The target is the archaeal 30S ribosomal protein S17.

Target sequence: MATKARKKEAEKNSGKKEAKETESVSCNDIKCPFHGTLSVRGRTFEGRVIKKFPKRAVIEFERVVYSKKYERYSKARTRIHAKLPDCLSSSVKVGDYIQVRECRPLSKIIRFVVLKKTESGKDEKPAGAEK

Starting nanobody, numbered sequentially along the chain: EVQLVESGGGVVQPGGSLRLSCAASGSSSSYDISAWYRQAPGKQRELVALIESNGDIYSADSVKGRFTISRVNAKDTVYLQMNSLRPEDTALYYCYMDYMGDHDDDEYWGQGTLVTVSS

Predicted structure:
Amino acid sequence: MATKARKKEAEKNSGKKEAKETESVSCNDIKCPFHGTLSVRGRTFEGRVIKKFPKRAVIEFERVVYSKKYERYSKARTRIHAKLPDCLSSSVKVGDYIQVRECRPLSKIIRFVVLKKTESGKDEKPAGAEK
Amino acid sequence: EVQLVESGGGVVQPGGSLRLSCAASGSSSSYDISAWYRQAPGKQRELVALIESNGDIYSADSVKGRFTISRVNAKDTVYLQMNSLRPEDTALYYCYMDYMGDHDDDEYWGQGTLVTVSS
């Protein structure tokens, strides 16, 4: 099992020269975590986009919270306003599932930035929408 | 409850200018986002310009350099200065404001003000 073939280091020799210029940055967003100077660290969440603006995506998700004092579970709805980098602005739509991660505060309410789309929501059927 | 009152629309010749204004009444609580949208006959509503409470501004490519959004917090009023108007700018222009809550966003729309650019 010289799975060196799995390594395929040969074809993975994607040497610099065939490294497509497609990697070139077309994003001028200084607050982009990929192309600008914004650092990300801390908690990571995923959620469905419920609102979208050119520079912001709002996600919402439910989580179960245990109350140690009352020894019971309850549901809490969490809404996060995340900075939407310019390079992701056209690809993220309402209904999509996206990943956000904590960053330095960018405003009173924006403390997260969008990293990627994890799932397209257009395949999910709205309640009551059937064929 | 917040009500948005738009003004400043009208008929103007190509190359002319208009200034739209949108005053919020009923509350002076902090808003987060103010914007102008427009809808031309037979087309989908589109975002024209947006300003966030931190001062960040966005303008659609079709109006960049010609339209300027601004706001005056003391008057709870947002403006759209439209210069170098073209016939394709003819549309119903809507004011939008989104006020933030801990668990809800309260979004408000104006009724629209018509802008007609014709010779």

All structures and outcomes here are computed, so each verdict reflects a modelled interface rather than a laboratory measurement.

The first candidate changes the binder's CDR3 with D98→Y and Y99→R. It is predicted to bind better and becomes the template. D98 forms a salt bridge with target K51, whereas Y98 lies against K51, F53 and H81 on the target's strands. Neither residue at 99 makes a lasting contact, so the broad aromatic contact at 98 is the likelier cause, though it is not tested alone.

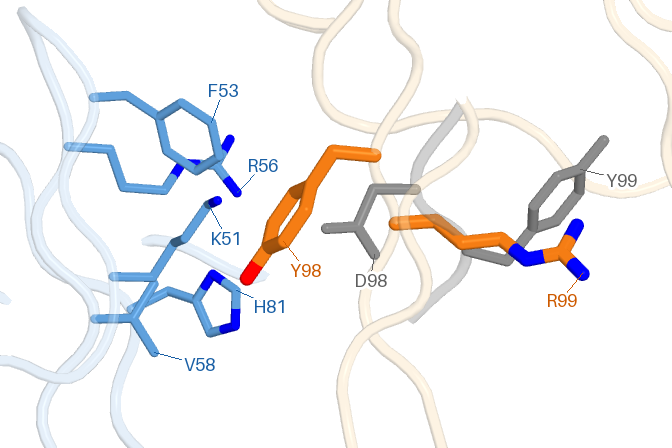
D98→Y and Y99→R near target K51, F53 and H81, with old side chains in gray, new ones in orange and target residues in blue. The close-ups each come from a single predicted structure, whose polar contacts are dashed; the text counts only contacts that most of the models share.

With Y98→R and D105→N in CDR3, predicted affinity falls sharply, and the template stays. The template's Y98 covers target K51, F53 and H81, while its D105 pairs with target R79 and hydrogen bonds to H81. The candidate cannot be placed reliably, so its contacts are unknown. Adding a positive charge and removing a negative one plausibly suits this basic surface poorly.

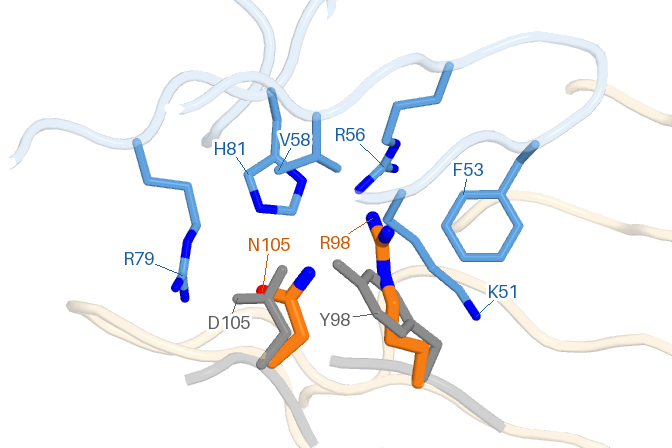
Y98→R and D105→N laid onto the template's pose, near target K51, F53, R79 and H81.

D32→E in CDR1 and L50→F in CDR2 are together predicted to be strongly deleterious and are dropped. E32 keeps the aspartate's contact with target I109 and adds a salt bridge to R56. However, F50 meets target P54 instead of F53, and binder I33 loses R56. The larger side chains may disturb the fit around F53 by more than the bridge repays.

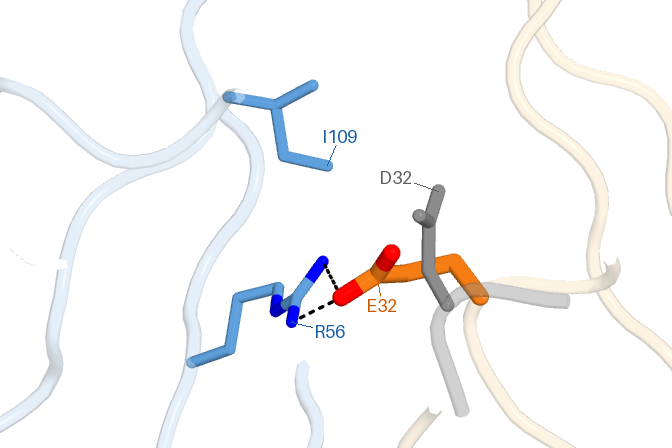
D32→E beside target R56 and I109.

The next candidate carries Y98→D, M100→L and D104→Y in CDR3. It is predicted to bind worse and is set aside. D98 trades the aromatic contacts for a salt bridge to target K51, L100 keeps target I109 but loses H81, and position 104 only grazes R79 either way. The pose shifts, and binder D105 loses its hydrogen bond to H81. Weaker coverage of H81 may contribute.

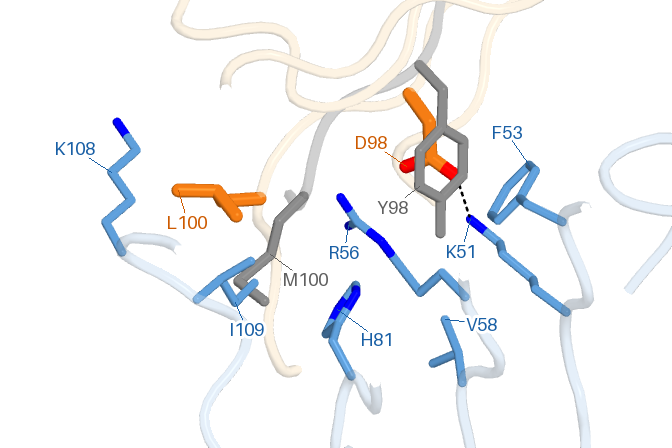
Y98→D and M100→L near target K51, F53, H81 and I109.

Predicted affinity falls with I33→T in CDR1 and I57→K in CDR2, so neither is kept. I33 rests against target F53 and R56; the smaller T33 retains F53 and hydrogen bonds to R56. K57 loses the isoleucine's faint contact with target K55. Reduced nonpolar surface at 33 or added positive charge near K55 could be responsible.

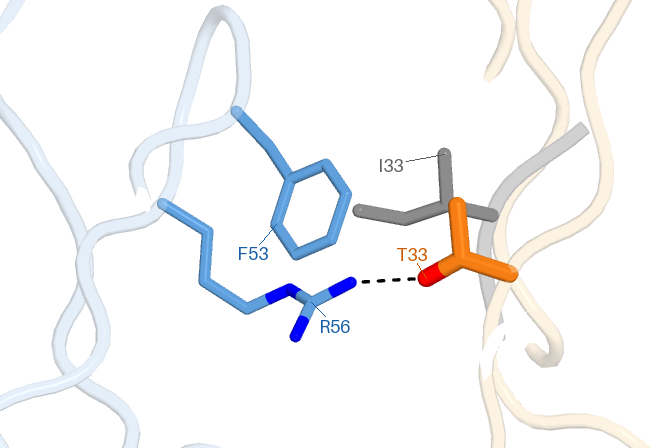
I33→T beside target F53 and R56.

N54→D in CDR2 with E107→D in CDR3 is predicted to be neutral, leaving the template unchanged. N54 only brushes target loop residues K31, L106 and S107, whereas D54 forms a salt bridge with K31. Either acid at binder position 107 pairs with target K51. The contacts do not explain why the added bridge brings no net gain.

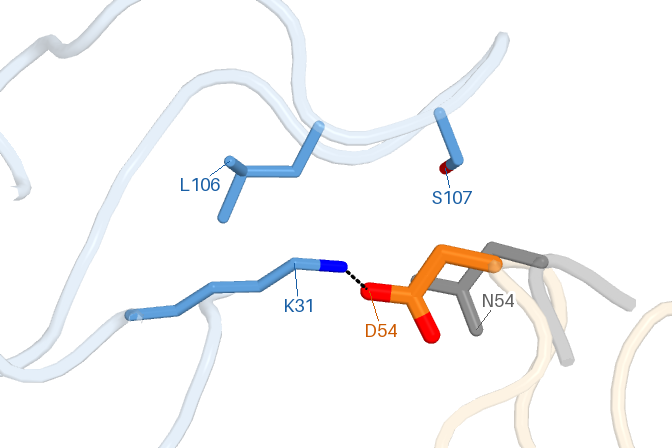
N54→D near target K31, L106 and S107.

The CDR3 changes M100→S, D102→Y and H103→Y are predicted to be beneficial, and this candidate becomes the template. S100 keeps methionine's contacts with target H81 and I109 and adds a hydrogen bond to R56. Y102 comes lightly against target R79, where D102 has no stable partner, and the backbone hydrogen bond at 103 moves from R79 to R77. Binder G101 gains a backbone hydrogen bond to H81, and D105 settles against R79. A small polar residue at 100 may let the loop sit closer, but the changes are not separated.

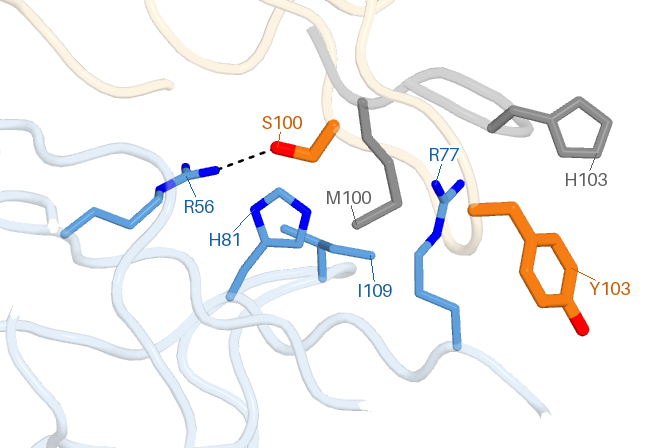
M100→S and H103→Y near target R56, R77, H81 and I109.

A candidate with I57→L in CDR2 and D105→L in CDR3 is predicted to bind worse and is discarded. Position 57 remains in marginal contact with target K55. L105 still lies against target R79 but can form neither the salt bridge to it nor the hydrogen bond to H81, and binder Y98 loses target K51. The missing carboxylate is the probable cost.

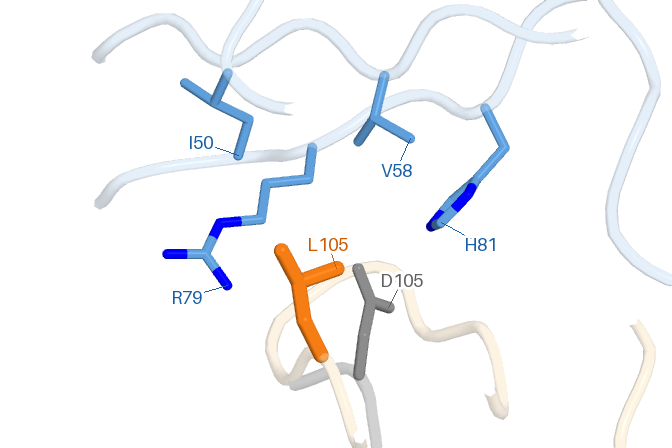
D105→L beside target R79 and H81.

For Y102→F, D105→T and E107→S, all in CDR3, predicted affinity falls and the template holds. F102 makes fuller contact than tyrosine, with target R77 and R79. T105, however, loses the aspartate's hold on R79 and H81, and S107 merely grazes target K51 in place of a salt bridge. The added aromatic contact apparently cannot make up for the lost acids.

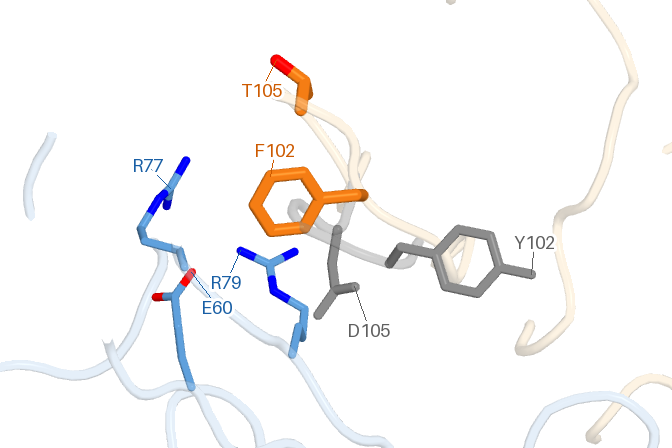
Y102→F and D105→T near target E60, R77 and R79, with the old binder laid onto the new pose.

I57→Q in CDR2 and Y103→A in CDR3 leave predicted affinity about level and are not carried forward. Q57 skims target K55 just as isoleucine does. A103 gives up the backbone hydrogen bond to target R77 and sits at the edge of R79. Neither original side chain appears essential.

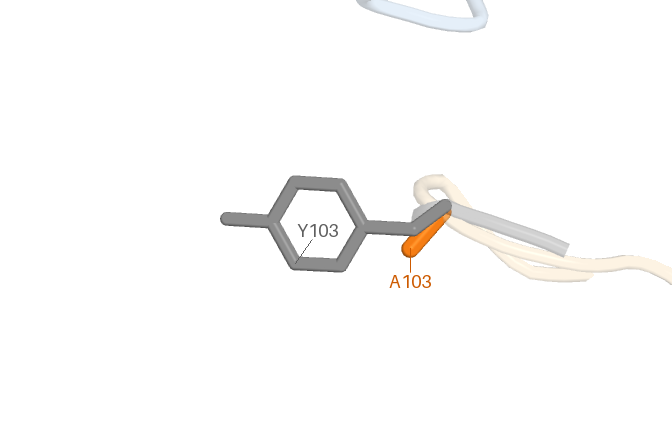
Y103→A with the old binder laid onto the new pose, and no target residue close enough to draw.

Combining N54→D in CDR2 with D104→Y in CDR3 gives a candidate predicted to bind better, which becomes the template. D54 again turns a faint contact with target K31 into a salt bridge. Nearby, binder S53 gains a hydrogen bond to target S107, and binder E52 comes against target R56. Y104 stays peripheral to R79, while D105 loses some close contact with that arginine. Firmer CDR2 anchoring is a plausible explanation, but N54→D was part of a neutral pair earlier, so any benefit seems to depend on context.

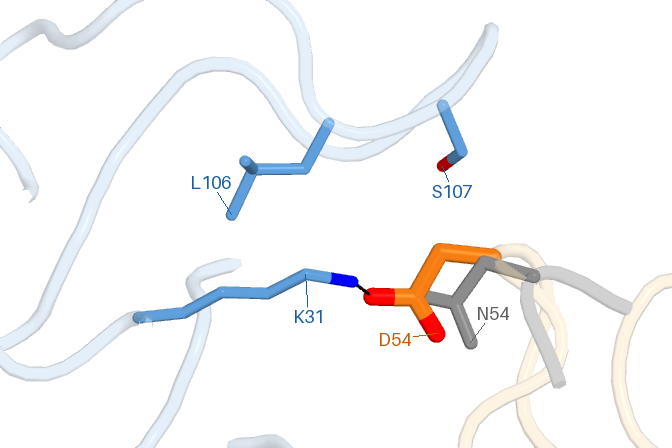
N54→D beside target K31, L106 and S107.

D32→P in CDR1 with S53→A in CDR2 is predicted to bind far worse and is dropped. P32 touches target I109 but has no charge to pair with R56, and A53 lacks the hydroxyl that bonds to target S107. Binder S100 also loses R56, H81 and I109, although D105 gains contact with R79 and H81. The damage seems to spread into CDR3, perhaps because proline constrains the neighbouring CDR1 backbone.

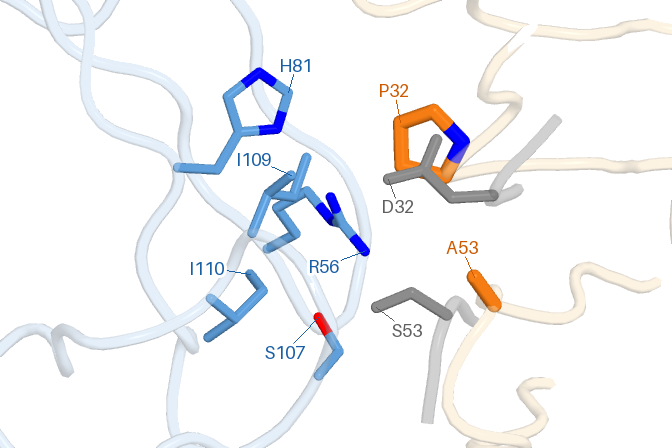
D32→P and S53→A near target R56, H81, S107 and I109.

Y102→D, Y103→H and Y104→D restore the starting residues at the CDR3 tip. The predicted effect is neutral, and the template stays. D102 loses the tyrosine's contact with target I109 and its backbone hydrogen bond to R79, binder G101 loses its bond to H81, and positions 103 and 104 remain marginal. These tyrosines thus look dispensable, which points indirectly to S100 and D54 as sources of the earlier gains.

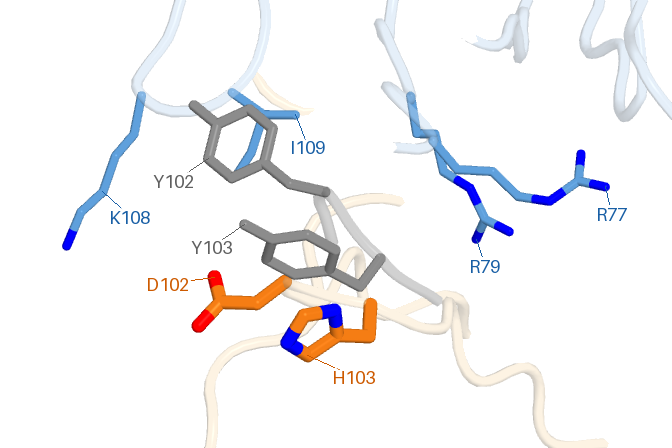
Y102→D and Y103→H near target R77, R79 and I109.

The CDR3 pair S100→H and G101→D is predicted to be deleterious and is not kept. H100 still contacts target H81 and I109, but hydrogen bonds to H81 instead of R56. D101 loses glycine's backbone bond to H81 and only brushes R79. Binder Y102 lets go of R79 and I109, while D32 picks up I109. This stretch may need small residues to lie close to the target.

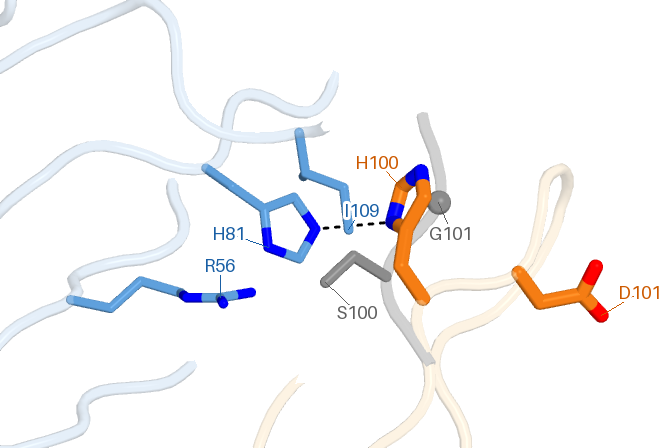
S100→H and G101→D near target R56, H81 and I109.

Predicted affinity drops with D32→N in CDR1 and Y96→A in CDR3, and the template is retained. The uncharged N32 replaces the salt bridge to target R56 with glancing contacts to R56 and I109. A96 no longer reaches target F53. Binder Y98 loses K51 and H81, and S100 loses H81, although E52 gains target K55. Either the lost charge or the lost ring could loosen the centre of the interface.

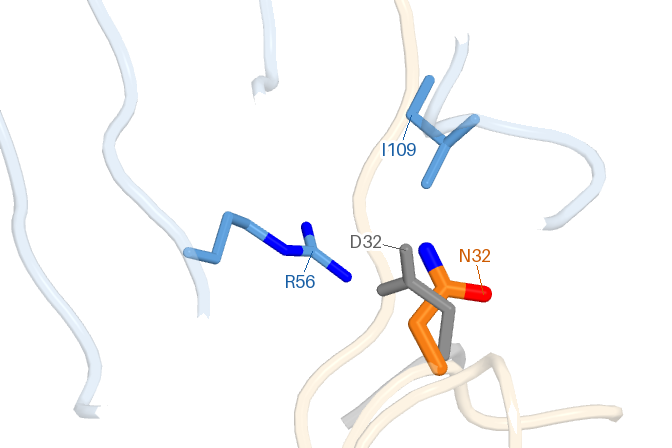
D32→N beside target R56 and I109.

A candidate with D32→Y in CDR1 and Y98→L and Y102→F in CDR3 is predicted to bind much worse and is set aside. Y32 finds no stable partner in place of target R56. L98 keeps target F53 but not K51 or H81, suggesting that leucine cannot span what tyrosine does. F102 loses I109 and the backbone bond to R79. A regained hydrogen bond from binder D105 to H81 does not compensate.

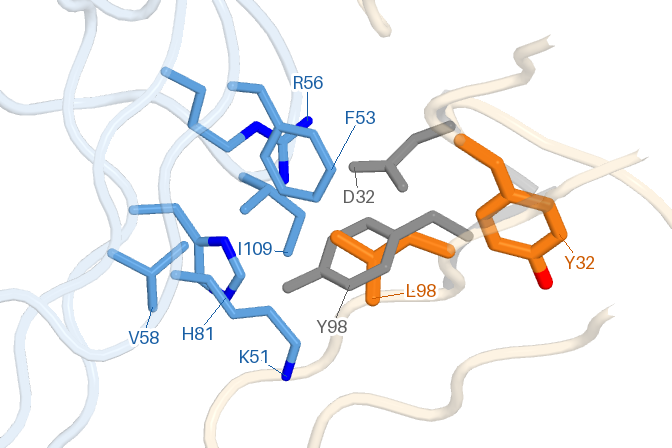
Y98→L and D32→Y near target K51, F53, R56 and H81.

Y102→L, Y103→S and Y104→L in CDR3 are predicted to make little difference, so the template is unchanged. L102 has only faint contacts with target R79 and I109, without the backbone hydrogen bond, while S103 and L104 stay on the fringe of R79. The loop tip again tolerates quite different chemistry.

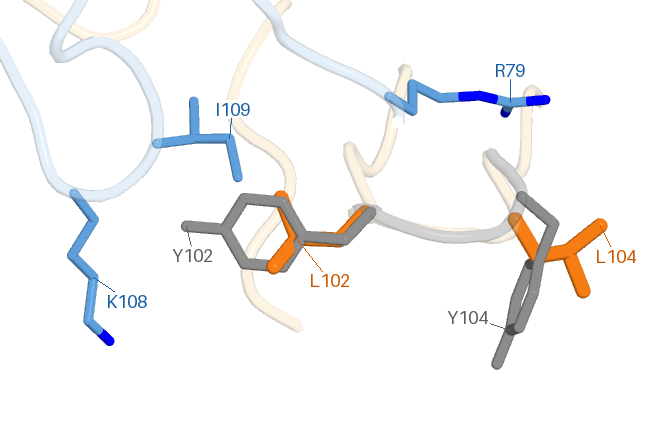
Y102→L and Y104→L near target R79, K108 and I109.

The best design overall carries N54→D, D98→Y, Y99→R, M100→S, D102→Y, H103→Y and D104→Y. It is predicted to bind far better than the starting nanobody, with a confidently modelled interface.

Final sequence: EVQLVESGGGVVQPGGSLRLSCAASGSSSSYDISAWYRQAPGKQRELVALIESDGDIYSADSVKGRFTISRVNAKDTVYLQMNSLRPEDTALYYCYMYRSGYYYDDEYWGQGTLVTVSS

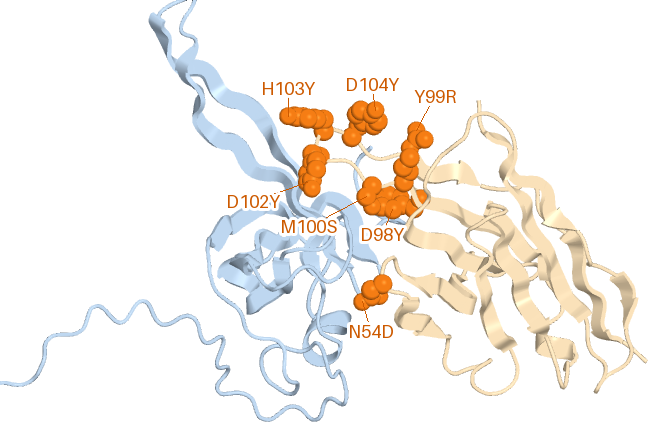
The final complex, with the target in pale blue, the binder in pale orange and side chains that differ from the start as orange spheres.

For this target, the predictions favor a nonpolar and aromatic centre surrounded by well-placed acids, although every candidate combines changes and single-position preferences are inferred. Binder I33, L50, Y96 and Y98 gather around target F53, with tyrosine at 98 also reaching K51 and H81. Binder L47 and Y58, never varied, cover target P54. Around this centre, binder D32 and E52 pair with target R56, D54 and D56 with K31, D105 with R79, and E107 with K51. Small residues complete the fit: binder S53 bonds to target S107, S100 to R56, and the G101 backbone to H81.

The predictions argue against removing the acids at binder positions 32 and 105, replacing Y98 with a charged or aliphatic residue, trimming I33 or Y96, and adding bulk at 50 or 100–101. An extra salt bridge alone does not ensure a predicted gain, especially where contacts around target F53 or H81 are lost. Binder positions 102–104 accept varied side chains and are the freest to change.